Client: The target is a YrhB domain-containing protein from Kitasatospora.

Target sequence: MIDREYAARAAQEDLDRRYAGRIVVAGVEAHELVWIVFYQSAPDPQTGRPGPRLGGNGPYLVDRLDGGLHRVSPTSYVSGLWEADYRRRVRKLPVPEPVEELHPSLTVHTVRPA

Starting minibinder: MDKREEKLLKKLKKYIKEIKKTPPDDPKYSILLAAIQESKEELSDEYRDKFQEALEELKKKGDWVFFDFDDD

The two are predicted to dock like this:
């Protein structure tokens, strides 16, 4: 099983590639199928003050079984629409109810497969 | 008002309720703010303007930068 520390590292590696060390992991939550990884601006290295708050970004998801790295939009995360999509499309598991077809922007987006 | 807009308003009211319970230094605060911003753009002008006023009040709770993060 993939642990919390692996999930944080996987997300941090992608943040470092995309944002040159300006963005850091800020928290990890357990979910049924994934670790949900949150991030924020890195603190100022000279003063230790918090960096500015980010806008327009959604969390990473790290699969608890295979370690695959994914992302979801803010709206998909907050609405919970990502959950059935992840279950059906990423994990290939049955879903309890028929799932409406989602706009592509609300689906789970794979960053790095397992 | 049509059914689509009614659903959207219910979602936005829920998001507002949640963000009011969220500490401003919590990473989830900015995620909720982005969801409110994205969702309100689908509303009629009158409702969109009302939620924009609510957004401006929520933004006063900290220093913000809105990066344009492009996906690869």
């Amino acid at each position: 099983m993939i642990d919390r520390e692996y999930a944080a590292r996987a997300a941090q590696e992608d943040l470092d590639r995309r944002y040159a060390g300006r963005i850091v992991v800020a928290g990890v939550e357990a979910h049924e199928l994934v670790w949900i990884v949150f991030y924020q601006s890195a603190p100022d290295p000279q003063t230790g003050r918090p960096g500015p708050r980010l806008g327009g970004n959604g969390p990473y998801l790290v699969d608890r079984l295979d370690g695959g790295l994914h992302r979801v939009s803010p709206t998909s995360y907050v609405s919970g629409l990502w959950e059935a999509d992840y279950r059906r499309r990423v994990r290939k598991l049955p879903v309890p109810e028929p799932v409406e077809e989602l706009h592509p922007s609300l689906t789970v987006h794979t960053v790095r497969p397992a | 008002m049509d059914k689509r807009e009614e659903k959207l308003l219910k979602k936005l009211k829920k998001y507002i309720k949640e963000i009011k319970k969220t500490p401003p230094d919590d990473p989830k605060y900015s995620i909720l703010l982005a969801a409110i911003q994205e969702s309100k753009e689908e509303l009629s002008d009158e409702y969109r303007d009302k939620f924009q006023e609510a957004l401006e009040e929520l933004k006063k709770k900290g220093d913000w930068v809105f990066f344009d993060f492009d996906d690869d």

Consultant: All structures and outcomes here come from comparing computed models of the interface, not from measurements.

Client: What does A34G in the binder's second helix do?

Consultant: Predicted binding improves, making this the current lead. A34 rests against target P74, whereas glycine only grazes G56, P74 and T75. Binder E38 gains a hydrogen bond to the target's T75 backbone, so removing the methyl may let the helix settle closer.

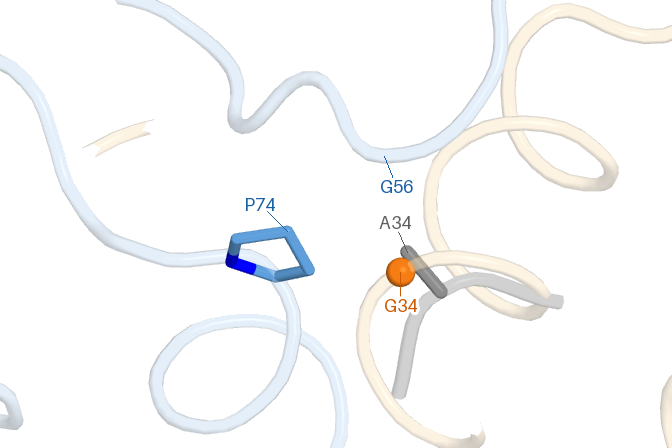
A34G beside target G56 and P74, with the old side chain gray, the new residue orange and target residues blue. In every panel, a dashed line is a polar contact in that particular model; a bond that most other predictions lack is treated as absent in the text.

Client: And F69Q, in the binder's tail?

Consultant: Predicted binding is unchanged, so the lead stays. F69 lies against target R71, V72, S73 and H109, while glutamine finds no lasting partner. That packing appears dispensable.

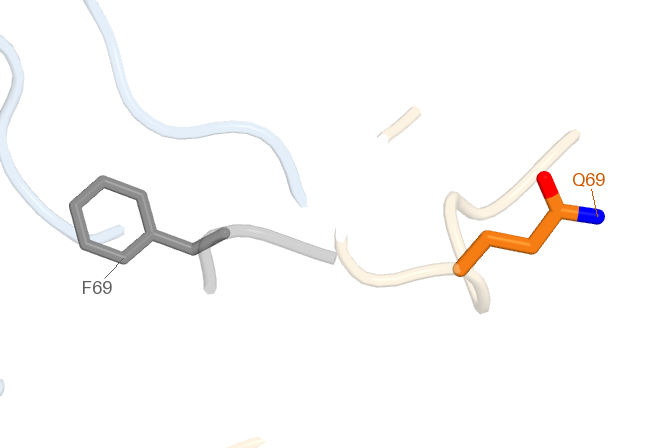
F69Q, with the old binder laid onto the new pose.

Client: What about S30A/F66I/F67D/F69E?

Consultant: Again, predicted binding holds level. Without a hydroxyl, binder A30 loses hydrogen bonds to target L54 and N57 but keeps its backbone bond to G56. In the tail, I66 retains target G56, D67 shifts to target L54, and E69 has no steady contact. Binder G62 and W64 gain contacts, which may compensate.

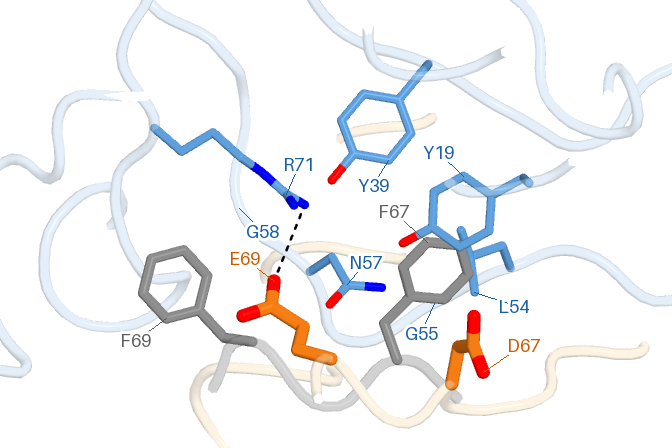
F67D/F69E near target Y19, L54, G55, N57 and R71.

Client: How does G34N fare?

Consultant: It reduces predicted binding. The mutant cannot be placed reliably, so its contacts are unknown. Asparagine may be too large for the space beside target G56 and P74.

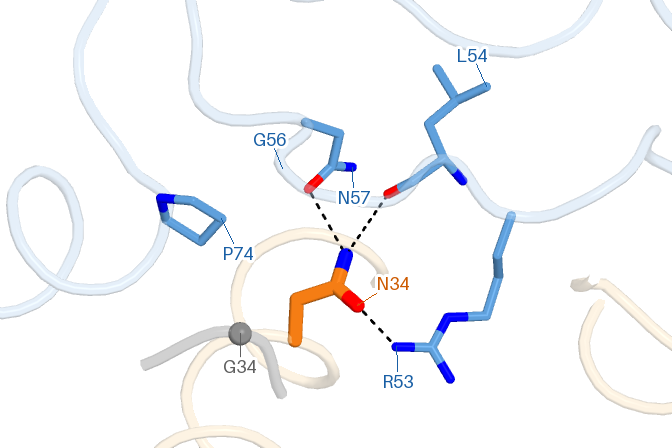
G34N near target G56, N57 and P74.

Client: What happens with V65F?

Consultant: There is no real change in predicted binding. Phenylalanine keeps valine's contact with target P52 and its backbone bonds to R53 and G55, and also reaches I23 and L54. Backbone pairing may matter more here than extra hydrophobic surface.

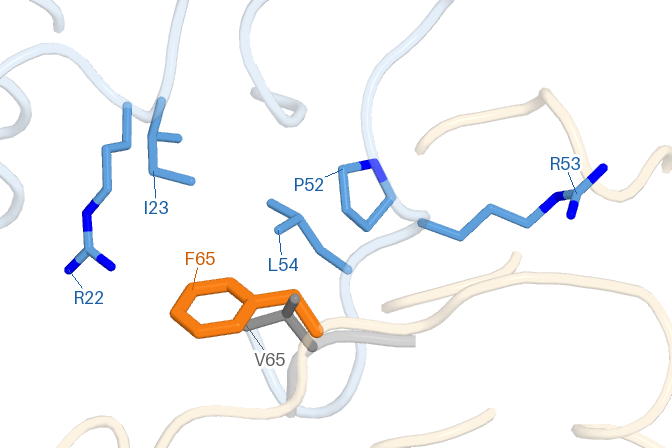
V65F among target I23, P52, R53 and L54.

Client: And A35W/V65E?

Consultant: Predicted binding is reduced, with no trustworthy arrangement of the complex. In the lead, A35 sits against target P74 and V78, and V65 against target P52. Tryptophan could crowd the first site, or a charge could suit the second poorly, but this mutant cannot separate them.

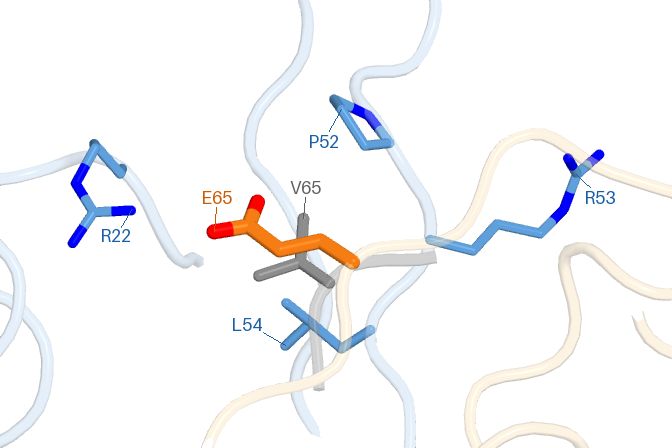
V65E near target R22, P52, R53 and L54.

Client: What does F69D do?

Consultant: It leaves predicted binding unchanged. Like glutamine, aspartate gives up the ring's contacts, and binder F67 loses its backbone bond to target G55. Neither seems essential.

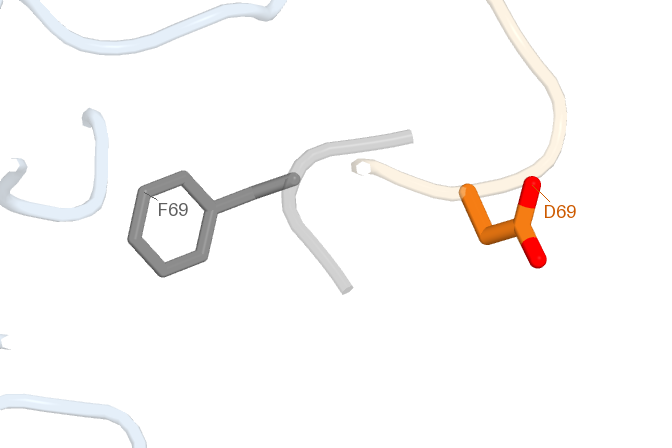
F69D, with the old binder superimposed on the new pose.

Client: How about W64Y?

Consultant: Predicted binding improves greatly, and W64Y joins A34G in the current lead. Tryptophan lies against target R53 and L54, and tyrosine adds G55. Binder G62 gains a backbone hydrogen bond to target R53 and binder D63 meets target P52, although binder P24, K28 and F67 lose contacts. The smaller ring may seat this stretch better along the target loop.

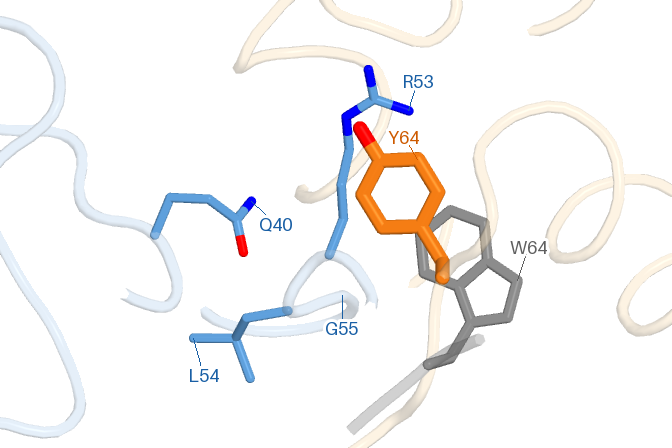
W64Y beside target Q40, R53, L54 and G55.

Client: And D72S, at the binder's C terminus?

Consultant: Predicted binding stays the same. Neither residue keeps in contact with the target.

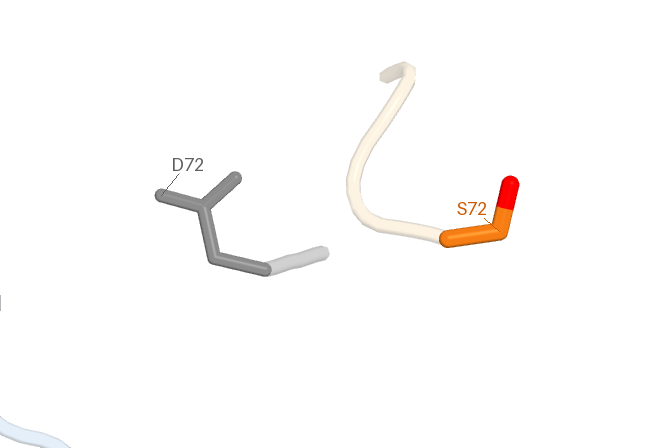
D72S, with the old binder overlaid on the new pose.

Client: What comes of S30L/G34F/F67D/D70E?

Consultant: A large reduction in predicted binding. Binder L30 trades hydrogen bonds to the target's L54 and G56 backbone for packing against L54. Binder F34 presses on target G55, G56 and P74, while D67 and E70 find no stable partner. Binder E38, G62 and D63 also lose contacts. Crowding at 34 would fit the G34N result, though no mutation is isolated here.

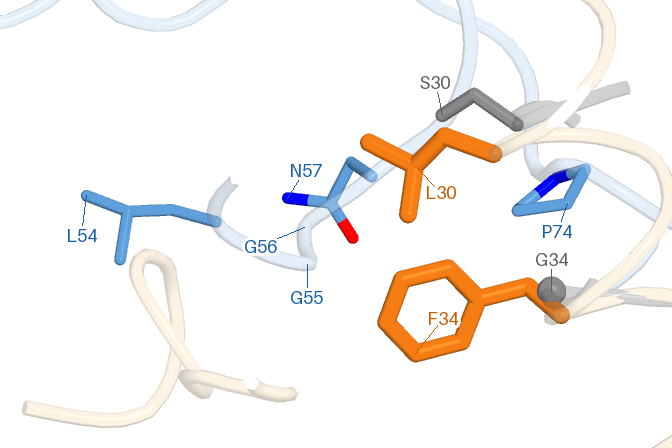
S30L/G34F near target L54, G55, G56, N57 and P74.

Client: What about D25T?

Consultant: Predicted binding is unaffected. Either residue in this binder loop only brushes target R53, so the charge seems to contribute little.

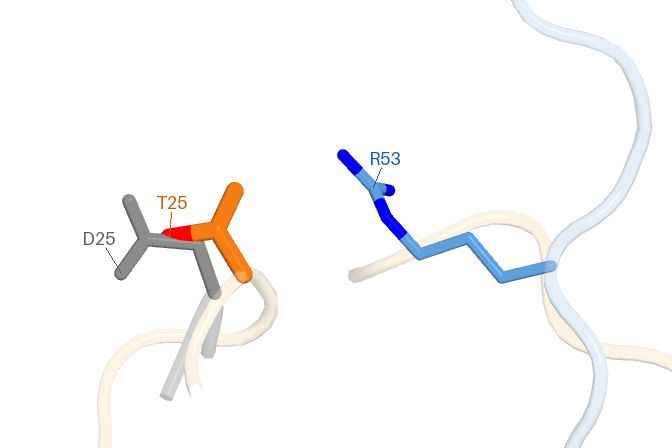
D25T beside target R53.

Client: And P27N/S39N?

Consultant: This pair improves predicted binding and enters the current lead. Binder N27 rests on target F38 as proline does. Binder S39 scarcely reaches target T75, but the longer asparagine hydrogen bonds to it. That bond is a plausible cause, although neither mutation appears alone.

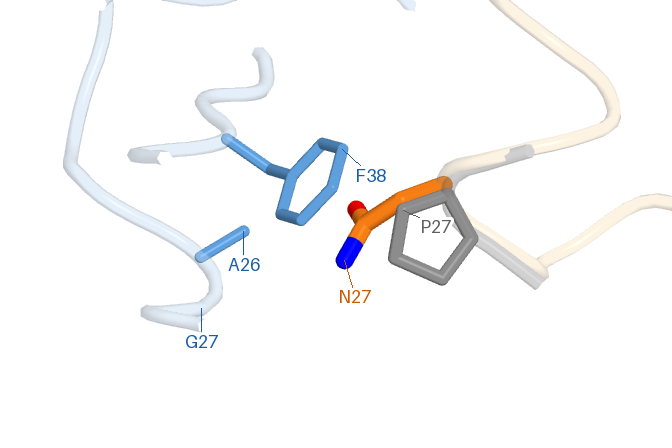
P27N near target A26, G27 and F38.

Client: How does N27R/D63N/F66L/F67M compare?

Consultant: Predicted binding is reduced, even though binder R27 adds a salt bridge to target E29. N63 keeps the aspartate's contacts, L66 loses target G56, and M67 exchanges target I23 for Y19. The contacts offer no clear explanation.

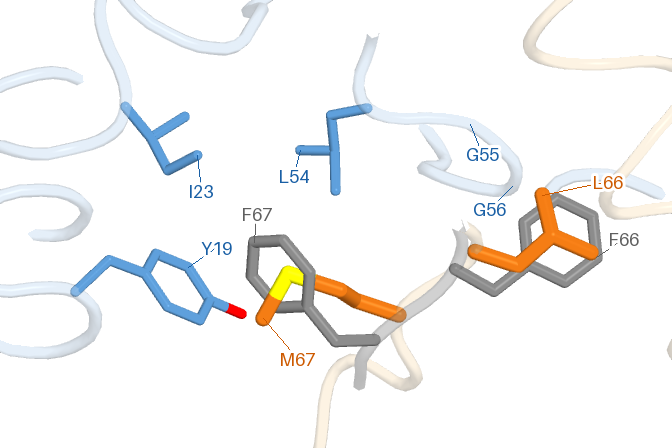
F66L/F67M near target Y19, I23, L54, G55 and G56.

Client: What does Y15W/D25T/I31P/F67D do?

Consultant: Predicted binding improves, and all four pass into the current lead. Binder W15 keeps target V78, and T25 still skims target R53. Binder P31 holds target P74 and Y77 but gives up F38 and P59, while D67 leaves target I23 and L54. Binder N27 and K28 gain packing on target A26 and F38 respectively, and S30 gains a hydrogen bond to the target's G56 backbone. Proline is often tolerated early in a helix and might allow a closer fit, but the credit belongs to the set.

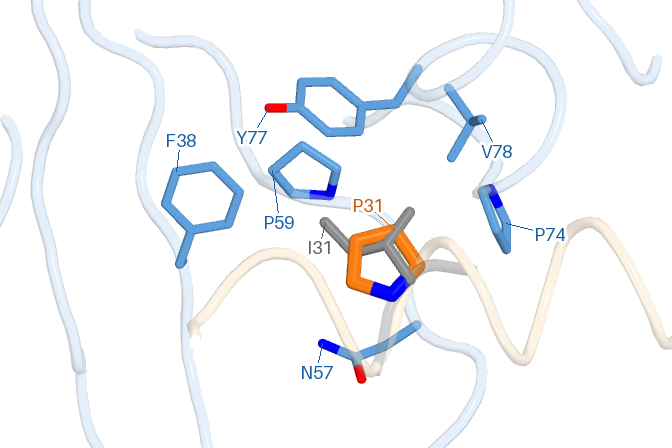
I31P among target F38, P59, P74 and Y77.

Client: And P31V/E38R/F66L/D68S?

Consultant: This mutant reduces predicted binding. Binder V31 adds contacts with target F38 and V78, yet binder S30 loses its hydrogen bonds to target N57. Binder R38 lacks glutamate's bond to target T75, L66 loses target G56, and S68 makes only glancing contact. The lost polar bonds may outweigh the added packing.

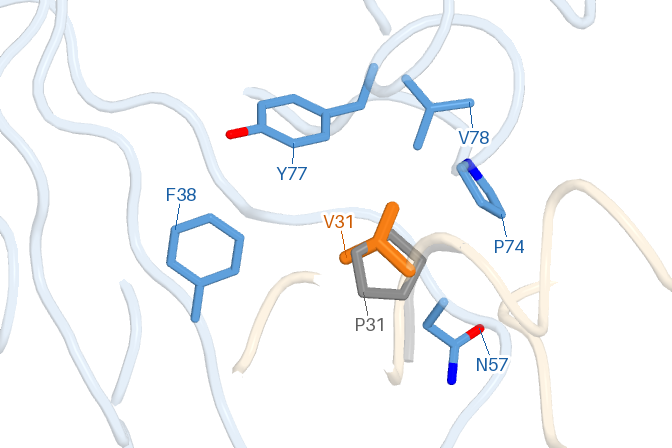
P31V among target F38, N57, P74, Y77 and V78.

Client: What about S30T/Y64Q/D68N/F69L?

Consultant: Predicted binding is reduced, so the lead stands. Binder T30 still bonds to target L54 and adds Q40, but loses serine's bonds to G56 and N57. Binder Q64 keeps only target R53, and its neighbors G62, D63 and V65 lose contacts. N68 hardly engages, while L69 packs more widely. Disturbance at 30 and 64 is a likely cause, though unproven.

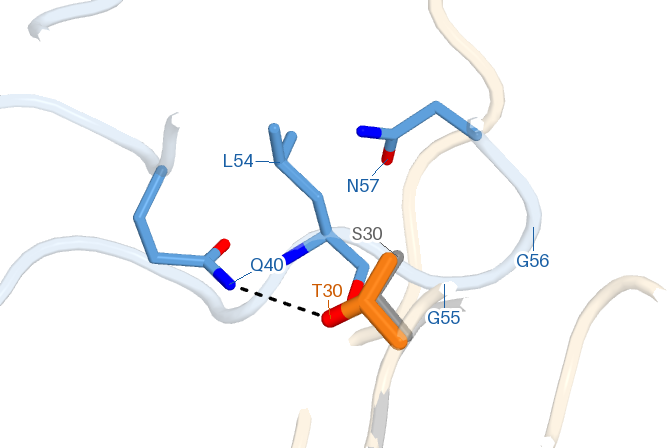
S30T beside target Q40, L54, G55, G56 and N57.

Client: Which design is best overall?

Consultant: The one carrying Y15W/D25T/P27N/I31P/A34G/S39N/W64Y/F67D. Its predicted binding is greatly improved over the start, and its interface is modelled with confidence.

Its sequence: MDKREEKLLKKLKKWIKEIKKTPPTDNKYSPLLGAIQENKEELSDEYRDKFQEALEELKKKGDYVFDDFDDD

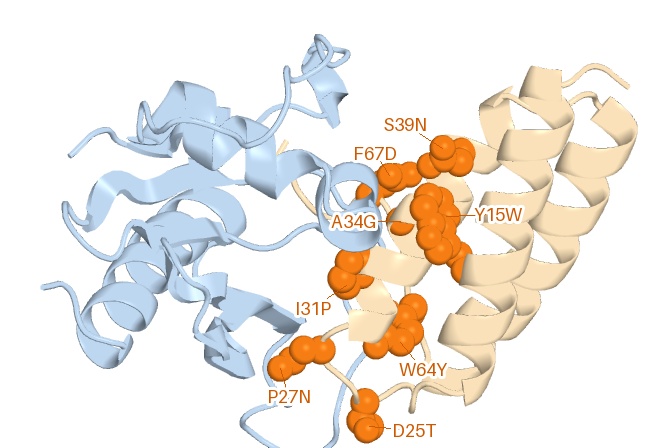
The final complex, with the target pale blue, the binder pale orange and side chains that differ from the start as orange spheres.

Client: So what does this target want from a binder?

Consultant: The predictions favor a close fit along the target's P52 to N57 loop. The clearest evidence, from single mutations, supports glycine at binder position 34 and tyrosine at 64. Around them, binder 63 and 65 pair with the loop's backbone, and serine at 30 supplies hydrogen bonds, though alanine is tolerated there in one combination.

On the target's P74 to V78 helix, the favored design places nonpolar W15, P31, L32 and A35, with E38 and N39 hydrogen bonding to target T75. Binder N27 and K28 cover target F38, and K28 forms a salt bridge with target E29. These preferences are less certain, since they rest on grouped mutations or unchanged residues.

The predictions argue against larger residues at 34 and, more tentatively, against bulk at 30 or 35, or losing the ring at 64. Extra hydrophobic contact at 65 brings no predicted gain, and binder 67, 69 and 72 tolerate polar replacements.